Student: The target is a DUF2218 domain-containing protein from Photobacterium. Where does the binder sit on it?

Target sequence: MAKVHISQLHHTFQRALTDMVAGEAIEARTFKKDRGIVVLKQDVDYFIFKQFGFDNKTLTFDSVGLLKQLKKAIAKEFPRSNMAWIVHFEGVTLIETLSADHSPQPSLF

Starting minibinder, 78 residues: NEDEEEEEELERRGFRIIERFADRLLKRVPKGSEAARRIRRALERFKKGYKAGNFEKATEDFIREIQRVIEEIKREAQ

Modelled complex:
Amino acid sequence: MAKVHISQLHHTFQRALTDMVAGEAIEARTFKKDRGIVVLKQDVDYFIFKQFGFDNKTLTFDSVGLLKQLKKAIAKEFPRSNMAWIVHFEGVTLIETLSADHSPQPSLF
Amino acid sequence: NEDEEEEEELERRGFRIIERFADRLLKRVPKGSEAARRIRRALERFKKGYKAGNFEKATEDFIREIQRVIEEIKREAQ
Repeated sequence: MAKVHISQLHHTFQRALTDMVAGEAIEARTFKKDRGIVVLKQDVDYFIFKQFGFDNKTLTFDSVGLLKQLKKAIAKEFPRSNMAWIVHFEGVTLIETLSADHSPQPSLF
Repeated sequence: NEDEEEEEELERRGFRIIERFADRLLKRVPKGSEAARRIRRALERFKKGYKAGNFEKATEDFIREIQRVIEEIKREAQ
């Protein structure tokens, strides 16, 4: 779990998308962790996007559409945030298990 | 206006992405299998919901069903 400045959040997602493999996911949450964005790579150029907070939606995108959507979602869910919590996951099939399972991850037990 | 136009573009792109992905999955499962039937049904329901103007709900329902199908395929392959 890492902190990323909001001004770098879109770029953080952009870099991660180039390195992700199927089953990997990235979650960004506000400081209070009550709002956030999850991206899961399901297959080649097929991503599942989940937004929770002010808006609640689950959609699919390719990489181009995803980056456009992330810009809008970051603005919506992090309007007064300075930092975001970033968590990386592997071996994920069901995106819904991410929102149910976390608090800050699991590196210890 | 520009926001509506952009949203419609994203929805059309989303529709094509879902169609393409479902077609890809169907090629990877046995013809006549339960998995194949579920994928086709999920796609049919998605298209119906999309035509009815319910893109976001139709997409969410499709994702939920397809991810469960994929999970079951993986479990059976173990």

Tutor: The binder's first and third helices lie across the target's strands and neighboring loops and helices. All structures and binding effects here are computed, not measured, and may be mistaken.

Student: What happens with Arg24→Phe in the binder's first helix?

Tutor: It gives a large predicted loss. Arg24 forms a salt bridge with target Asp43, which an uncharged ring cannot do. The mutant cannot be placed reliably, so that explanation is an inference.

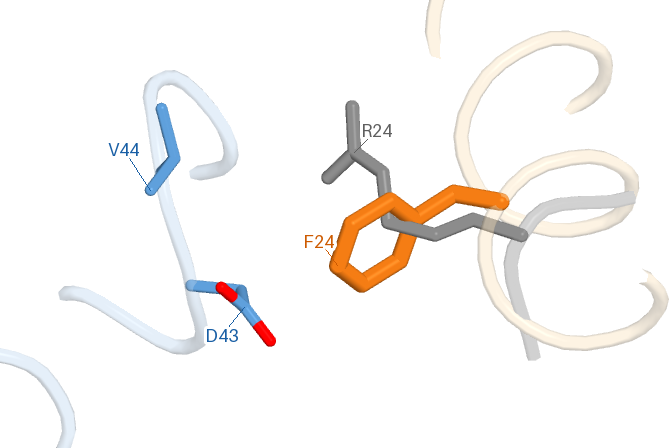
Arg24→Phe near target Asp43 and Val44, with the old side chain gray, the new one orange and target residues blue. In every panel, a dashed line is a polar contact in that particular model; the text goes by what most predictions agree on, which may be fewer bonds.

Student: And Lys74→Leu, in the third helix?

Tutor: That scores below the baseline. Lysine donates a hydrogen bond to Thr93 in a target loop, whereas leucine has no polar tip and only grazes it.

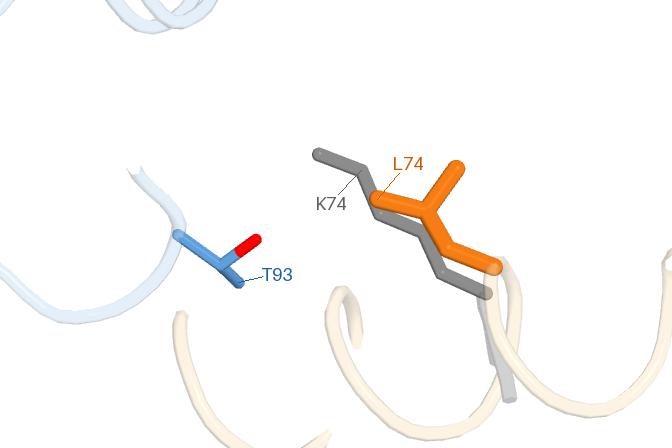
Lys74→Leu beside target Thr93.

Student: What about Glu56→Asp with Lys74→Tyr?

Tutor: Predicted binding is greatly reduced. The shorter acid loses the salt bridge to target Lys57, probably for lack of reach, and tyrosine rests against target Thr93 without lysine's hydrogen bond. Either replacement could be responsible.

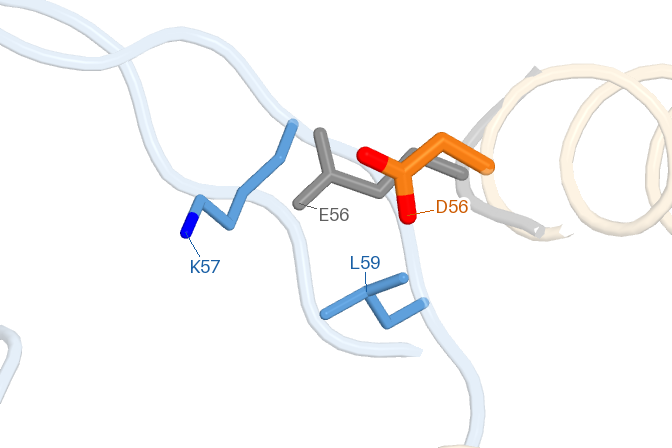
Glu56→Asp near target Lys57 and Leu59.

Student: How do Leu10→Ala and Phe21→Val fare?

Tutor: They score far below the baseline. Phe21 lies against target Asp43 and Tyr46, while Leu10 brushes target Phe61. Shrinking both plausibly removes packing, but the mutant's placement is too uncertain to tell.

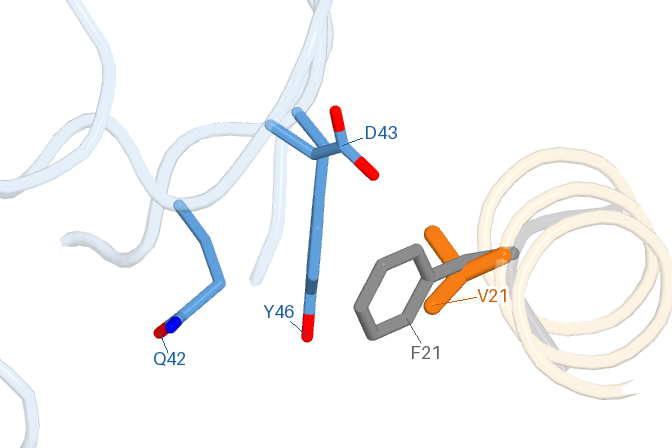
Phe21→Val near target Gln42, Asp43 and Tyr46.

Student: And Glu6→Met with Leu10→Tyr?

Tutor: Predicted binding is essentially unchanged. Tyrosine settles against target Phe61, and methionine gives up a faint contact with target Lys72. The starting design remains the baseline.

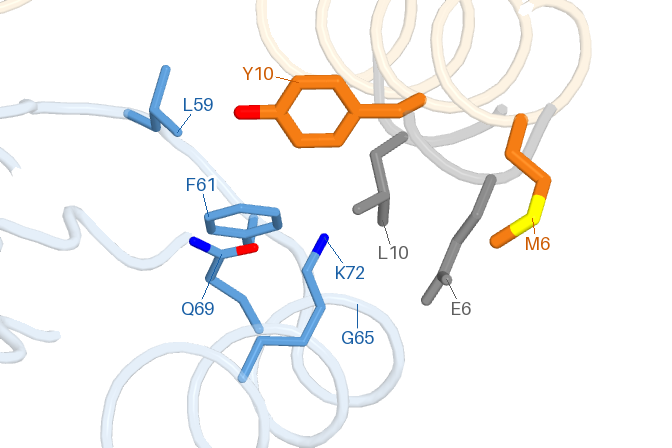
Leu10→Tyr and Glu6→Met near target Phe61, Gln69 and Lys72.

Student: What do Arg28→Lys and Gln67→Met do?

Tutor: They bring a large predicted loss. Binder Gln67 hydrogen-bonds to the target's Gln42 and the backbone of its Thr93 and Ile95. Methionine fills that space but lacks the amide for those bonds. Arg28's salt bridge to target Asp43 also disappears, so the blame may be shared.

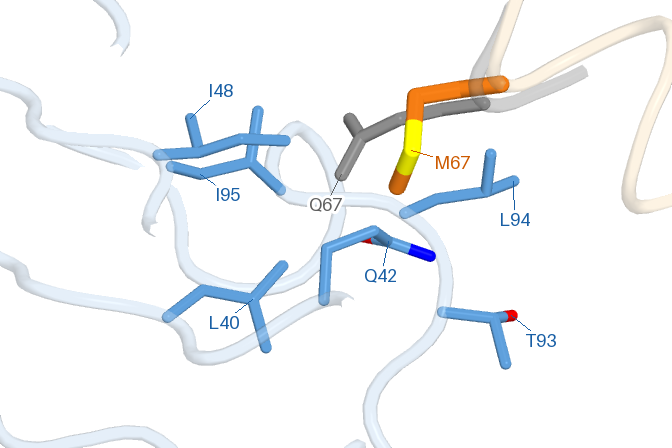
Gln67→Met among target Gln42, Ile48, Thr93, Leu94 and Ile95.

Student: What about Ile17→Val?

Tutor: Predicted binding is improved, and this becomes the baseline. Valine keeps isoleucine's contacts with target Tyr46, Phe61 and Asp62. Binder Leu10 now meets target Phe61, Gly65 and Lys68, although binder Ile70 leaves target Thr93. The smaller side chain may let the first helix settle closer.

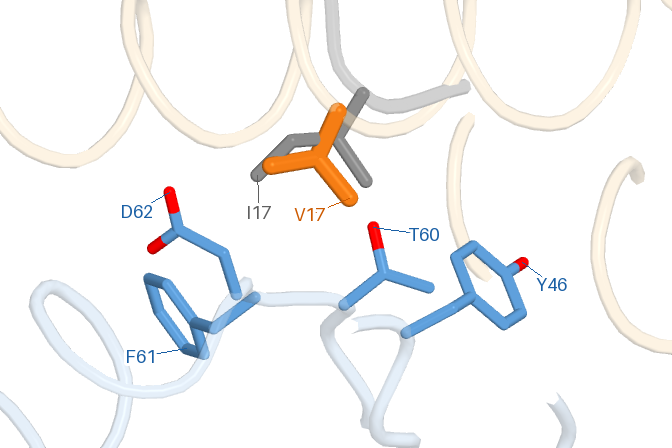
Ile17→Val beside target Tyr46, Phe61 and Asp62.

Student: And Glu7→Asp, Arg13→Met and Phe55→Pro together?

Tutor: The mutant scores below the new baseline. Asp7 gains a salt bridge to target Lys72, but methionine loses arginine's bridge to target Asp62. Proline gives up the ring's contact with target Leu59 and may also disturb the third helix.

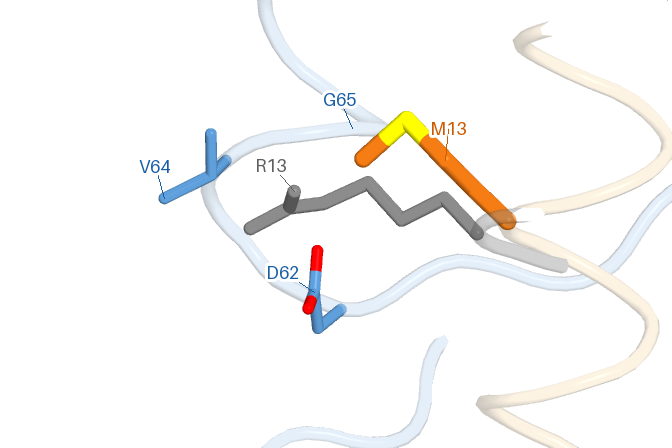
Arg13→Met near target Asp62, Val64 and Gly65.

Student: How about Glu6→Asp with Gly14→Asp?

Tutor: Predicted binding is reduced. Position 6 still only skims target Lys72. Asp14 adds hydrogen bonds to target Thr60, yet binder Leu10 parts from target Lys68, and binder Glu56 from target Lys57. A side chain where glycine had none may shift the fit.

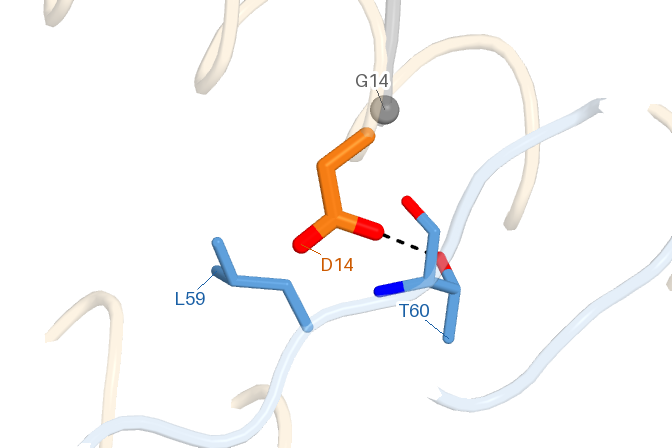
Gly14→Asp beside target Leu59 and Thr60.

Student: What comes of Glu8→Arg and Ile66→Thr?

Tutor: A predicted gain, and both are carried forward. Neither position holds a lasting contact with the target, before or after. Binder Ile70 returns to target Thr93, but the contacts do not really explain the result.

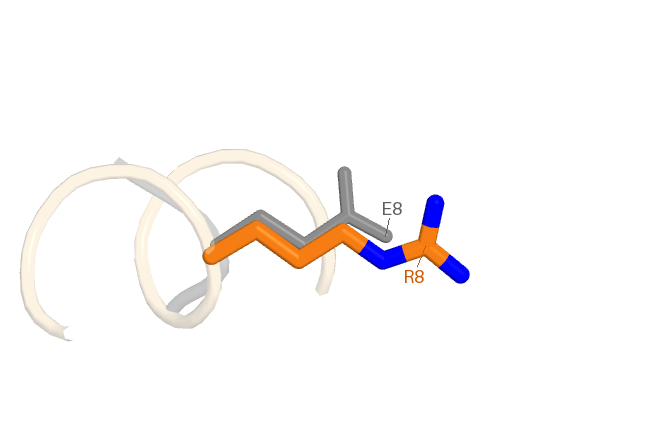
Glu8→Arg, with no target residue close enough to draw.

Student: And Leu10→Glu, Phe21→His and Gln67→Glu?

Tutor: Together they give a predicted loss. Glu10 trades nonpolar packing for salt bridges to target Lys68 and Lys72. His21 keeps only target Tyr46 among phenylalanine's partners. Glu67, lacking glutamine's donor group, loses the hydrogen bonds to target Gln42 and the Thr93 backbone. The new charge pairs apparently cannot compensate.

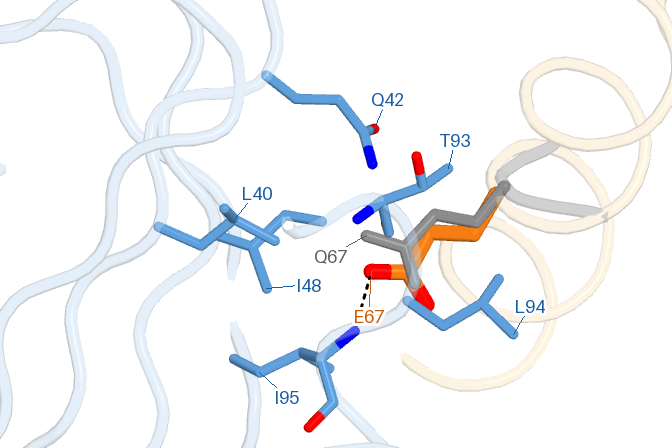
Gln67→Glu among target Gln42, Ile48, Thr93, Leu94 and Ile95.

Student: What about Glu7→Lys, Arg13→His and Thr59→Ser?

Tutor: That combination scores below the baseline. Glu7 by now pairs with target Lys72, and reversing its charge ends that. His13 hydrogen-bonds to target Asp62 without arginine's salt bridge, and Ser59 has only a light hold on target Leu59.

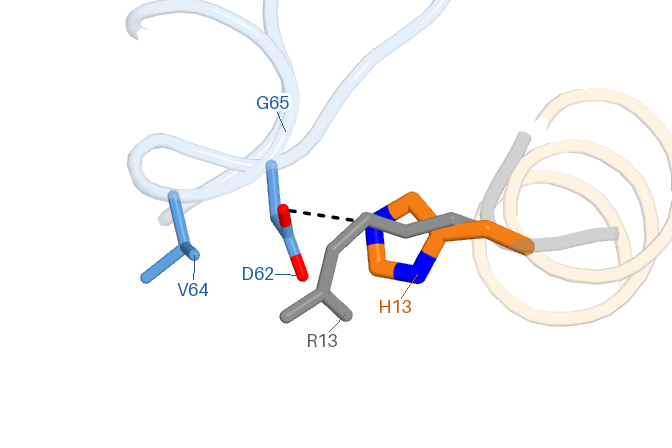
Arg13→His near target Asp62, Val64 and Gly65.

Student: And Thr59→Ser with Lys48→Glu and Glu72→Asp instead?

Tutor: This scores about level with the baseline and is not kept. Binder positions 48 and 72 stay off the interface, and here serine rests on target Leu59 as threonine does. That suggests the previous loss owes more to positions 7 or 13.

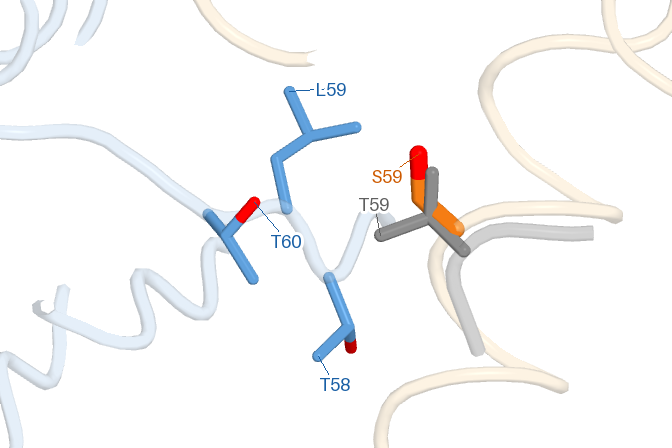
Thr59→Ser beside target Thr58, Leu59 and Thr60.

Student: How do Ile18→His, Phe55→Leu and Glu60→Gln fare?

Tutor: Predicted binding is sharply reduced. His18 adds a hydrogen bond to target Thr60 and Gln60 stays against target Thr58, but Leu55 loses the ring's contact with target Leu59. Binder Arg28 also releases target Asp43, and binder Gln67 the backbone of target Ile95. No single cause can be isolated.

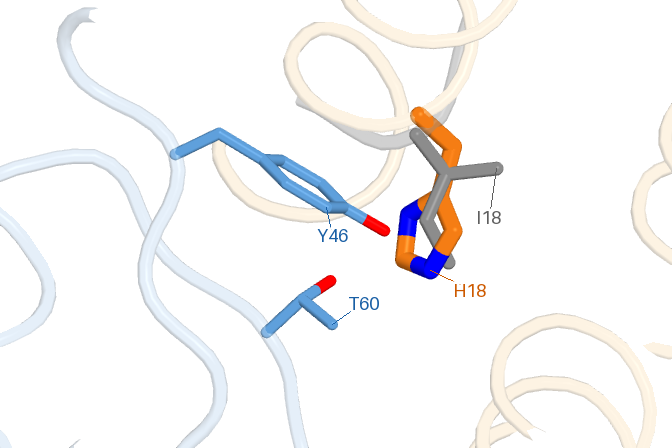
Ile18→His near target Tyr46 and Thr60.

Student: What about Leu25→Tyr, Phe55→Tyr and Glu71→Leu?

Tutor: The mutant scores above the baseline and replaces it. Tyr55 keeps a ring on target Leu59, and Tyr25 just reaches target Asp43. Leu71 covers target Thr93 as well as Leu94, whose nonpolar side chain plausibly suits leucine better than glutamate. Any of these replacements may contribute.

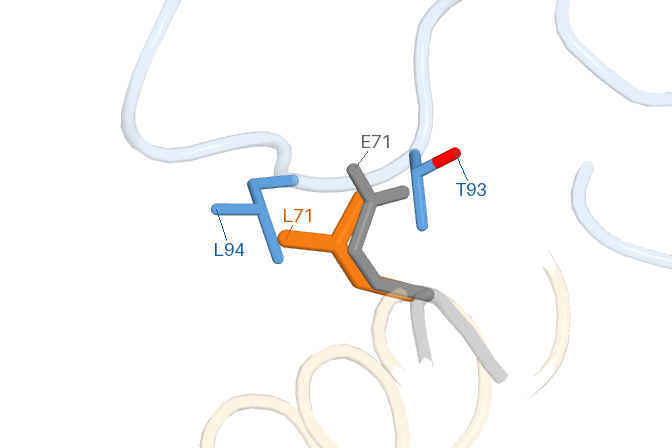
Glu71→Leu beside target Thr93 and Leu94.

Student: And Glu60→Leu with Leu71→Phe?

Tutor: Predicted binding is about the same, so the baseline stays. Phenylalanine meets the same target residues as leucine, Leu60 leans on target Thr58, and binder Arg64 gains a salt bridge to target Glu96, all without clear benefit.

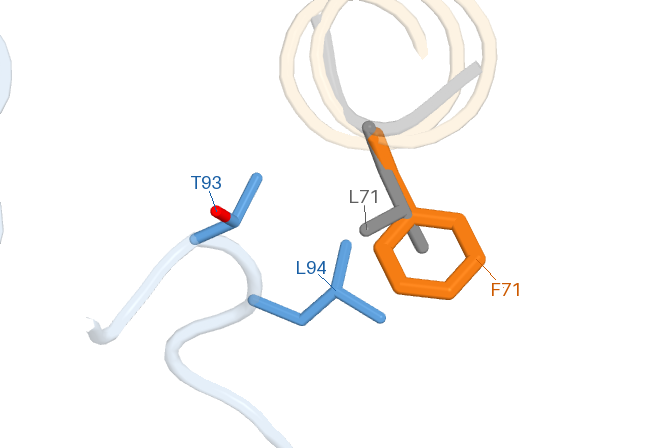
Leu71→Phe beside target Thr93 and Leu94.

Student: Which design is best overall?

Tutor: The one carrying Glu8→Arg, Ile17→Val, Leu25→Tyr, Phe55→Tyr, Ile66→Thr and Glu71→Leu. It scores far above the start, with a confidently predicted interface.

Final sequence: NEDEEEERELERRGFRVIERFADRYLKRVPKGSEAARRIRRALERFKKGYKAGNYEKATEDFIRETQRVILEIKREAQ

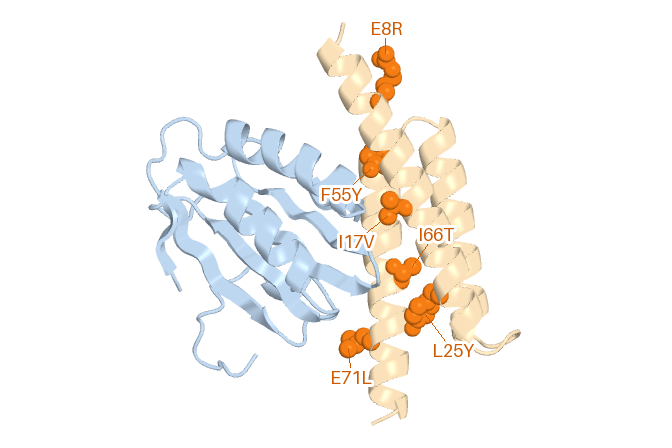
The final complex, with the target pale blue, the binder pale orange and side chains that differ from the start as orange spheres.

Student: So what does this target want from a binder?

Tutor: The predictions favor a closely fitted, largely nonpolar center. On the first helix, that means Leu10 and a compact Val17 against target Phe61, Ile18 on target Thr60, and Phe21 against target Tyr46. On the third, it means an aromatic ring at 55 over target Leu59, Ile63 across the strands, and leucine or phenylalanine at 71 by target Leu94.

Around that center they favor matched polar partners: binder Arg13 and Arg20 for target Asp62, Arg24 and Arg28 near target Asp43 and Val44, Glu7 for target Lys72, and Glu56 for target Lys57. Binder Gln67 and Lys74 supply hydrogen-bond donors to the target's Thr93 loop.

They disfavor swapping Arg24 or Lys74 for nonpolar side chains. Less certainly, because the replacements come in groups, they disfavor shrinking Phe21, losing the ring at 55, replacing Arg13 or Gln67, and adding a polar contact at the expense of existing ones.